# Designing a minibinder against an E. coli EAL domain protein

The target is an EAL domain protein from Escherichia coli.

Target sequence: MDNDFVSADRLMRALSNGEFEPYLQPVVSASDLTVSGAELLVRWHMPAGEIIPPAYFINRVESAGLLLPLTEKILNRAVAGLSEVKAMLPRDFRLAVNVAPDTSECEFTQMCLALAWFWR

Starting minibinder: MKKKEVDEKDVEELRRAFRELFESGDFSEEGARKYFEKIKEILSGDGDPSKVKFTPKFWINLNGNELSILVENDERSVLLKLKR

Co-folded model of the target and the binder:
């Protein structure tokens, strides 16, 4: 049932309509219970109100060749938001940007390009 | 139980390659693809690189001047830290 195909066209519209949202999961140091960073996550906010985790769509985004523009948009938005509260964050705060395990060439390449864009 | 050693020369070669990739004004899709294959060669050791799968992990700091890259599989791992 939920294995139904999601078209590349639908994914492109979702991206252009801002339906993919960045989420941050705090990383807390177990030794002193302080926030040391966050993991960057993405959720798909469907127009009907459903929020879809990446396991259901990320491979289809990759197959559609959209992983790079998605990652760039999500990363830029997350960093912009974090930068607004930078004074409240530890100096060594790090943002983890992860891809699925056992990465493909396409996924790895797109992630490197997104990070290189941000790095500059 | 413990992961196998990776040649230190391979680690330094990878670090230099990623520094070039991320610091060049001419960052390219071909360059990123090329280093995907190099990672598989390093993580395979004496094995068949074409059968290697690996998991990358990336961290950035908010100033954008530090990037960490971990690439690993069950047998080997390489951690690269880049600063500018």
């Amino acid at each position: 049932m939920d294995n139904d195909f999601v078209s590349a066209d639908r994914l492109m519209r979702a991206l252009s309509n801002g339906e993919f949202e960045p989420y941050l999961q705090p990383v807390v140091s177990a030794s002193d219970l302080t926030v040391s960073g966050a993991e960057l996550l993405v959720r798909w906010h469907m127009p009907a109100g459903e929020i879809i985790p990446p396991a259901y769509f990320i491979n289809r985004v990759e197959s559609a060749g959209l992983l790079l523009p998605l990652t760039e948009k999500i990363l830029n938005r997350a960093v912009a938001g974090l930068s607004e509260v930078k004074a409240m964050l530890p100096r060594d705060f790090r943002l983890a940007v992860n891809v699925a395990p056992d990465t493909s060439e396409c996924e790895f390449t797109q992630m490197c390009l997104a990070l290189a864009w941000f790095w500059r | 139980m413990k992961k196998k050693e990776v040649d230190e020369k391979d680690v330094e070669e990878l670090r230099r390659a990623f520094r070039e990739l991320f610091e060049s004004g001419d960052f390219s899709e071909e360059g990123a693809r090329k280093y995907f294959e190099k990672i598989k060669e390093i993580l395979s050791g004496d094995g068949d690189p074409s059968k290697v799968k690996f998991t990358p992990k990336f961290w950035i700091n908010l100033n954008g001047n530090e990037l960490s890259i971990l690439v690993e599989n069950d047998e080997r791992s390489v951690l690269l830290k880049l600063k500018r």

All structures and outcomes here are computed predictions rather than measurements, and real binding may differ.

## Round 1: F58P

Can proline replace F58 in the binder's first strand? The phenylalanine pairs its backbone with target V97 and rests against M111, C112 and L115.

The variant ranks lower than the starting design, which remains the reference, the best design so far. P58 keeps the backbone bond, but the binder shifts and the proline meets target Q110 and A114. Its small ring probably cannot fill the space the aromatic one leaves.

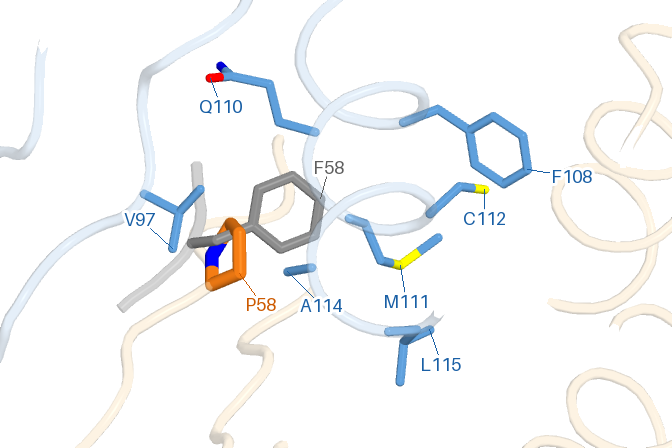
F58P near target V97, M111 and L115, with the old side chain gray, the new one orange and target residues blue. Here and below, any dashes link polar atoms that lie close in one sampled model; some don't hold up in repeat predictions, and the text doesn't count them.

## Round 2: F58M

Would flexible methionine cover target M111, C112 and L115 as binder F58 does?

It gives a poorer predicted binder. M58 still bonds to target V97 and touches M111 and L115, but misses C112. A thin chain seems to cover this surface less fully than a broad ring.

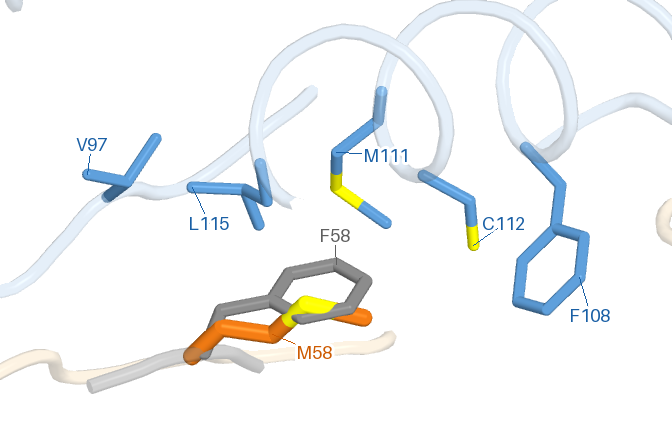
F58M beside target V97, M111, C112 and L115.

## Round 3: F58L

What about branched leucine in place of F58, facing the same target M111, C112 and L115?

The predicted loss is large, and the model cannot place the binder reliably, so there are no contacts to interpret. Together, the substitutions here suggest that aromatic shape matters beyond hydrophobicity. F58 stays.

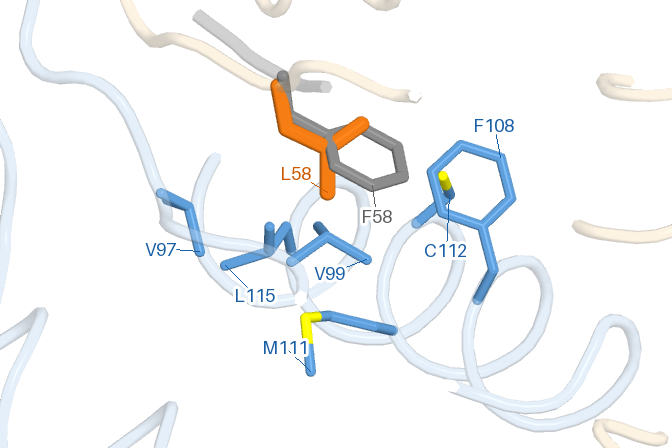
F58L with target V97, F108, M111, C112 and L115.

## Round 4: A32T

A32, in the binder's second helix, sits against target T109. What happens if it becomes threonine?

By the model, the design is less likely to bind. T32 forms a hydrogen bond to target T109, but binder F54 loses its backbone bond to target D102. The added bulk may disturb a close fit, offsetting the new bond.

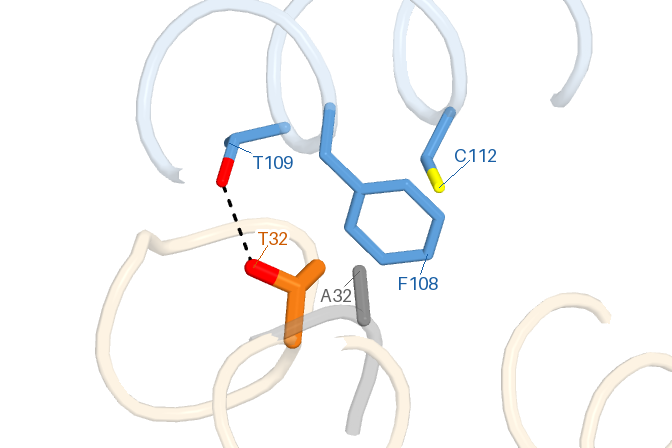
A32T beside target F108, T109 and C112.

## Round 5: F27K

Binder loop residue F27 leans on target C112 and L113. Can lysine do that job?

This variant ranks far lower, with no dependable placement on the target. A plausible reason is that a charged group suits this nonpolar patch poorly.

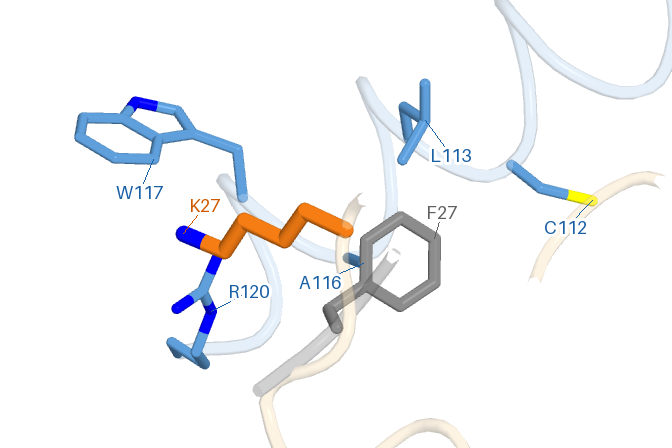
F27K, laid onto the earlier design's pose, near target C112, L113, A116 and W117.

## Round 6: P56A

P56, in the binder's first strand, touches target V99, T103 and F108. How does alanine compare?

It makes a better predicted binder, and P56A enters the reference. A56 still touches target T103 and F108, and its backbone now hydrogen-bonds to T103. Binder Y35 also reaches target F108. Alanine has the backbone NH that proline lacks and adopts strand geometry more readily, which may explain the gain.

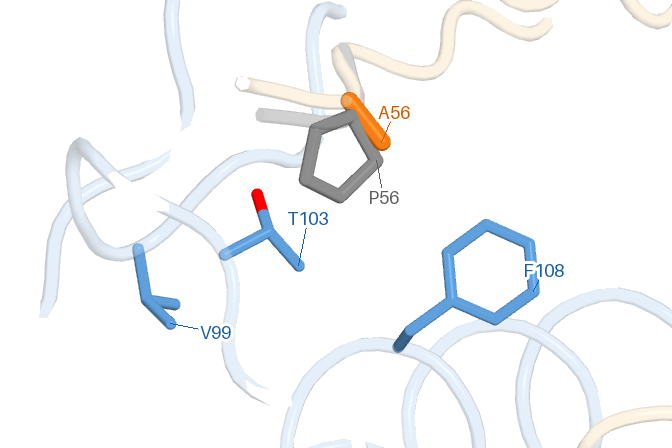
P56A with target V99, T103 and F108.

## Round 7: A56R

With binder A56 lying against target T103 and F108, what would arginine do there?

The result is a large predicted loss, so alanine stays. R56 bonds to the backbone of target P101 and T103 and touches F108, but the binder moves, and its F22 leaves target C112 and L115. The long side chain probably cannot fit without displacing other parts of the interface.

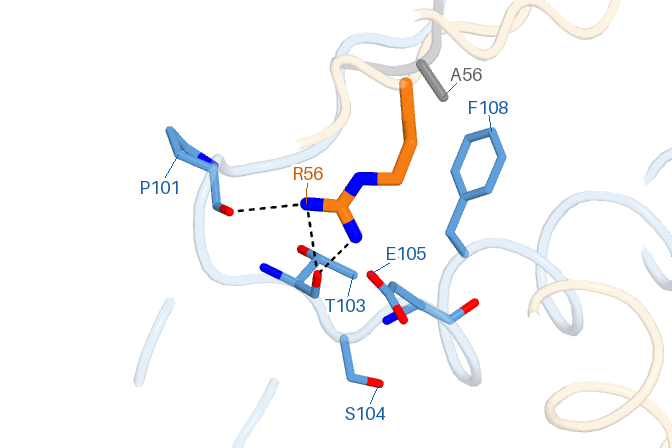
A56R near target P101, T103 and F108.

## Round 8: S24G

Binder loop residue S24 has no lasting contact with the target. Does changing it to glycine matter?

The design ranks higher, and S24G is carried forward. G24 only grazes target R120, while binder A56 gains a backbone bond to target V99. Glycine may let the loop turn more easily, though its own contacts do not explain the result.

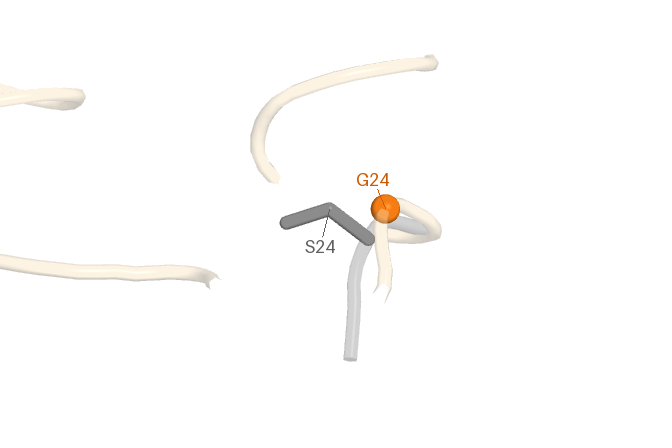
S24G, with no target residue close enough to be drawn.

## Round 9: I69A

I69, in the binder's second strand, reaches target F108. What follows from trimming it to alanine?

Binding becomes far less likely, by the model. A69 has no stable hold on the target, and binder T55 and A56 lose hydrogen bonds to target D102 and T103. Isoleucine may both cover F108 and support the binder's own core.

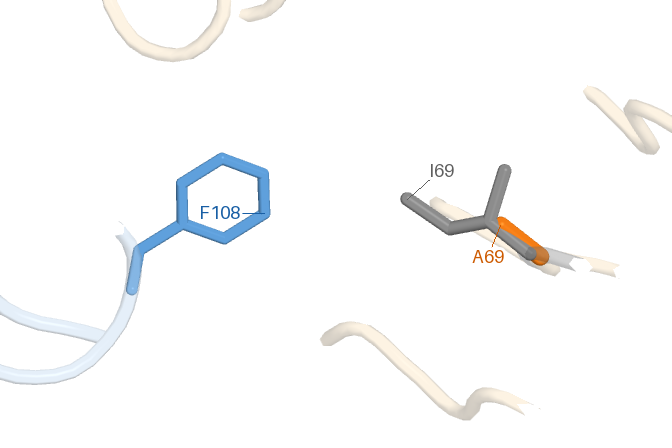
I69A beside target F108.

## Round 10: Y35L

Y35, in the binder's second helix, also touches target F108. Will leucine serve?

The variant ranks about level, and the reference keeps tyrosine. L35 still meets target F108, suggesting that this contact needs neither the ring nor its hydroxyl.

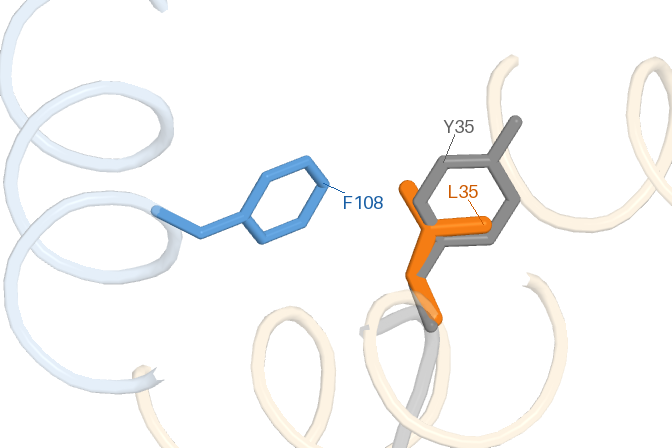
Y35L beside target F108.

## Round 11: F22M+Y35L+K57R+G64K

What if Y35L comes together with F22M, K57R and G64K? In the binder's first helix, F22 covers target C112, L115, A116 and W119. Binder Y35 touches target F108, strand residue K57 meets target N98, and loop residue G64 brushes target F118 and W119.

The combination is a predicted gain and becomes the reference. M22 keeps target C112, L115 and A116, gives up W119 and bonds through its backbone to R120. L35 stays on target F108, R57 only skims target V97 and N98, and K64 lies against target R91. The new contacts with the target's arginines may help, but no single substitution can take the credit, and Y35L alone is neutral.

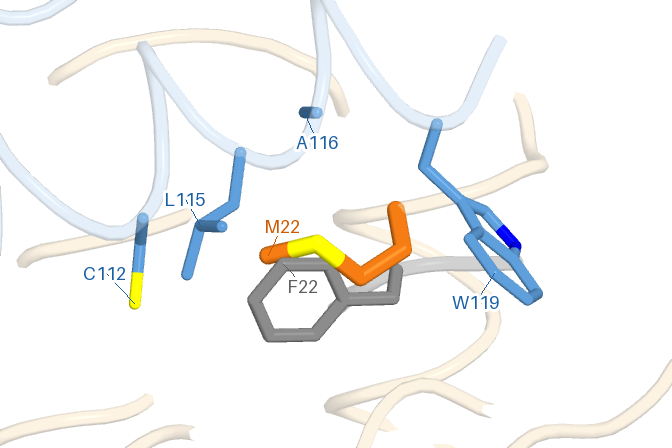
F22M with target C112, L115, A116 and W119.

## Round 12: W59V

W59, in the binder's first strand, lies across target R94 and A96. Can valine, a natural strand former, stand in?

It yields a poorer predicted binder. V59 touches the same residues, but binder T55 loses its bond to target D102, even as L62 gains one to target F93. Tryptophan's broad face probably covers the arginine better.

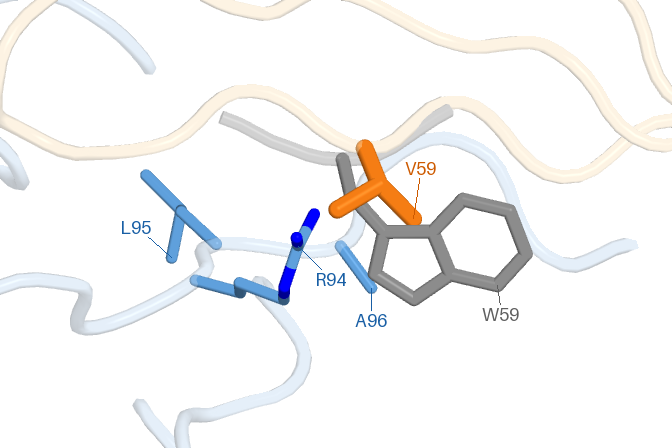
W59V with target R94, L95 and A96.

## Round 13: E66N

E66, in the binder's second strand, makes only glancing contact with target W119. What does swapping it for neutral asparagine do?

The ranking hardly moves, and the reference is unchanged. N66 is just as marginal against target W119, so the charge appears to matter little.

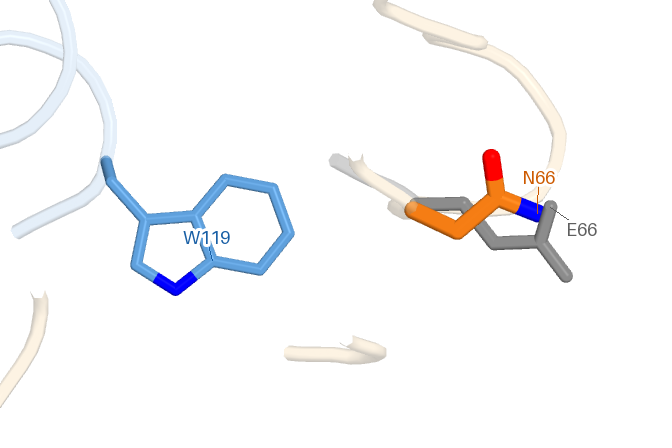
E66N near target W119.

## Round 14: E20L+L21E+L62M+E66T

How do E20L, L21E, L62M and E66T fare together? In the binder's first helix, E20 grazes target R120, while L21 touches target C112 and bonds through its backbone to R120. Loop residue L62 meets target V79 and L82 and bonds to K86, and binder E66 brushes target W119.

The set ranks far lower. L20 and E21 make no sustained target contact, M62 retains only target L82, and T66 remains peripheral. Putting a charge at nonpolar position 21 and loosening the fit at 62 are both plausible causes, but neither is tested alone.

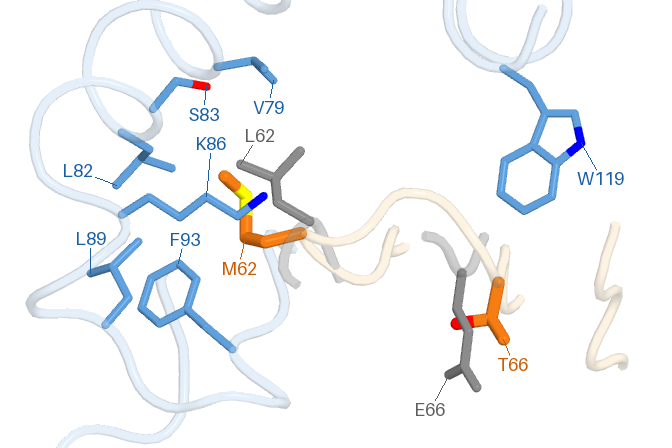
L62M and E66T with target V79, L82, K86 and W119.

## Round 15: L21W+F36R+N63Q+E66M

And L21W, F36R, N63Q and E66M? Binder L21 touches target C112, and F36, in the second helix, covers target S104, E105 and F108. Loop residue N63 touches target K86 and hydrogen-bonds to P90 and R91, while binder E66 skims target W119.

By the model, this design is far less likely to bind. W21 reaches target C112 and A116 but lacks leucine's backbone bond to R120. R36 loses target S104, Q63 loses target K86 and the bond to R91, and M66 grazes target F118. Replacing the ring at 36 with a charge may contribute, although the effects cannot be separated.

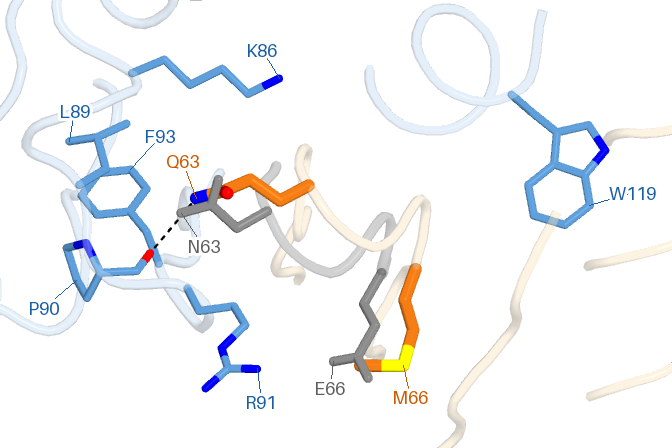
N63Q and E66M with target K86, P90, R91 and W119.

## Round 16: F36Q

What if binder F36, over target S104, E105 and F108, changes alone to glutamine?

A large predicted loss follows. Q36 keeps only target F108, and the distant binder residues M22 and E23 lose bonds to target R120 and W119. The ring probably helps seat the whole binder, a reading that also fits the combination containing F36R.

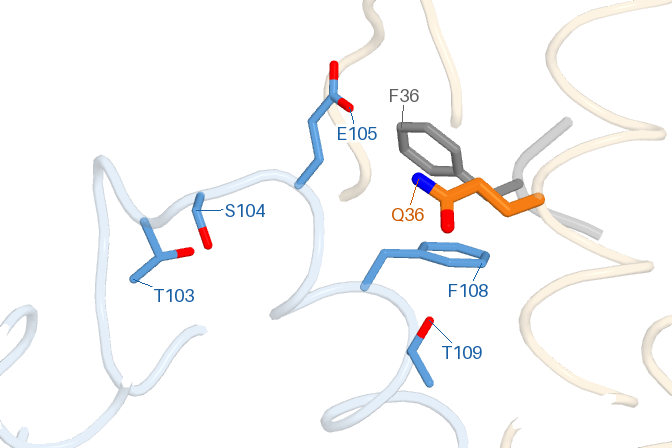
F36Q with target S104, E105 and F108.

## Round 17: M22R

Binder M22 rests on target C112, L115 and A116 and bonds through its backbone to R120. Can arginine, also long and flexible, replace it?

The variant is a far poorer predicted binder. R22 touches target A116 and W119 but leaves C112 and L115, and binder E23 and G24 lose their bonds to target W119 and R120. Since phenylalanine and methionine both fit here, charge on a nonpolar surface is the likely problem.

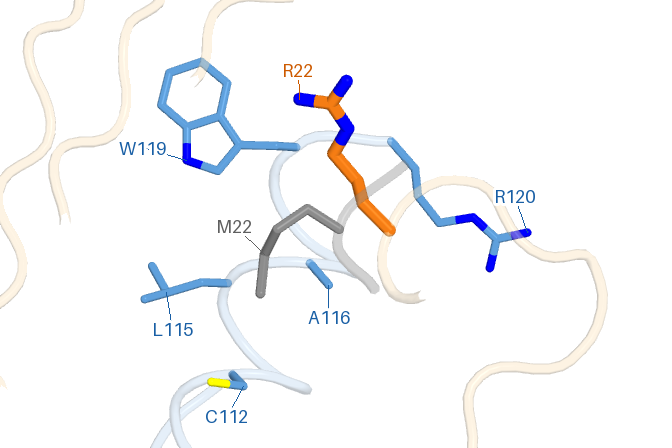
M22R with target C112, L115, A116, W119 and R120.

## What this target wants from a binder

The best design is the reference from round 11, carrying F22M+S24G+Y35L+P56A+K57R+G64K. It ranks far higher than the start, and its interface is predicted with confidence.

Final sequence: MKKKEVDEKDVEELRRAFRELMEGGDFSEEGARKLFEKIKEILSGDGDPSKVKFTARFWINLNKNELSILVENDERSVLLKLKR

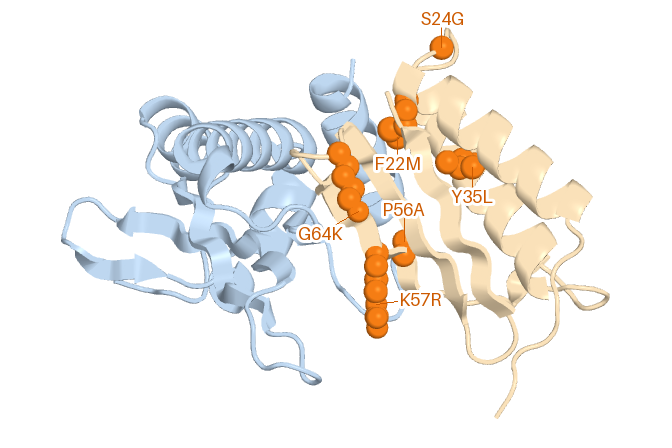
The final complex, with the target pale blue, the binder pale orange and side chains that differ from the start as orange spheres.

The predictions favor a binder that pairs a strand with the target's backbone at L95 and V97 and covers the target helix from F108 to W119 with nonpolar side chains. Binder F36, F58 and I69 gather around target F108, while M22 and F27 cover the helix farther along. Among the residues tried, aromatic rings do best at binder positions 27, 36, 58 and 59, with sizeable nonpolar side chains at 22 and 69.

Small residues are favored at binder positions 56 and 24, alanine in the strand and glycine in the loop. Position 35 accepts tyrosine or leucine, and 66 accepts glutamate or asparagine. The evidence for binder L21, R57, L62, N63 and K64 comes only from combined substitutions and is less certain.

The predictions argue against charged or polar residues at the hydrophobic anchors, against shrinking the side chains at binder positions 58, 59 and 69, and against added bulk at 32 or 56, even when it brings a new hydrogen bond.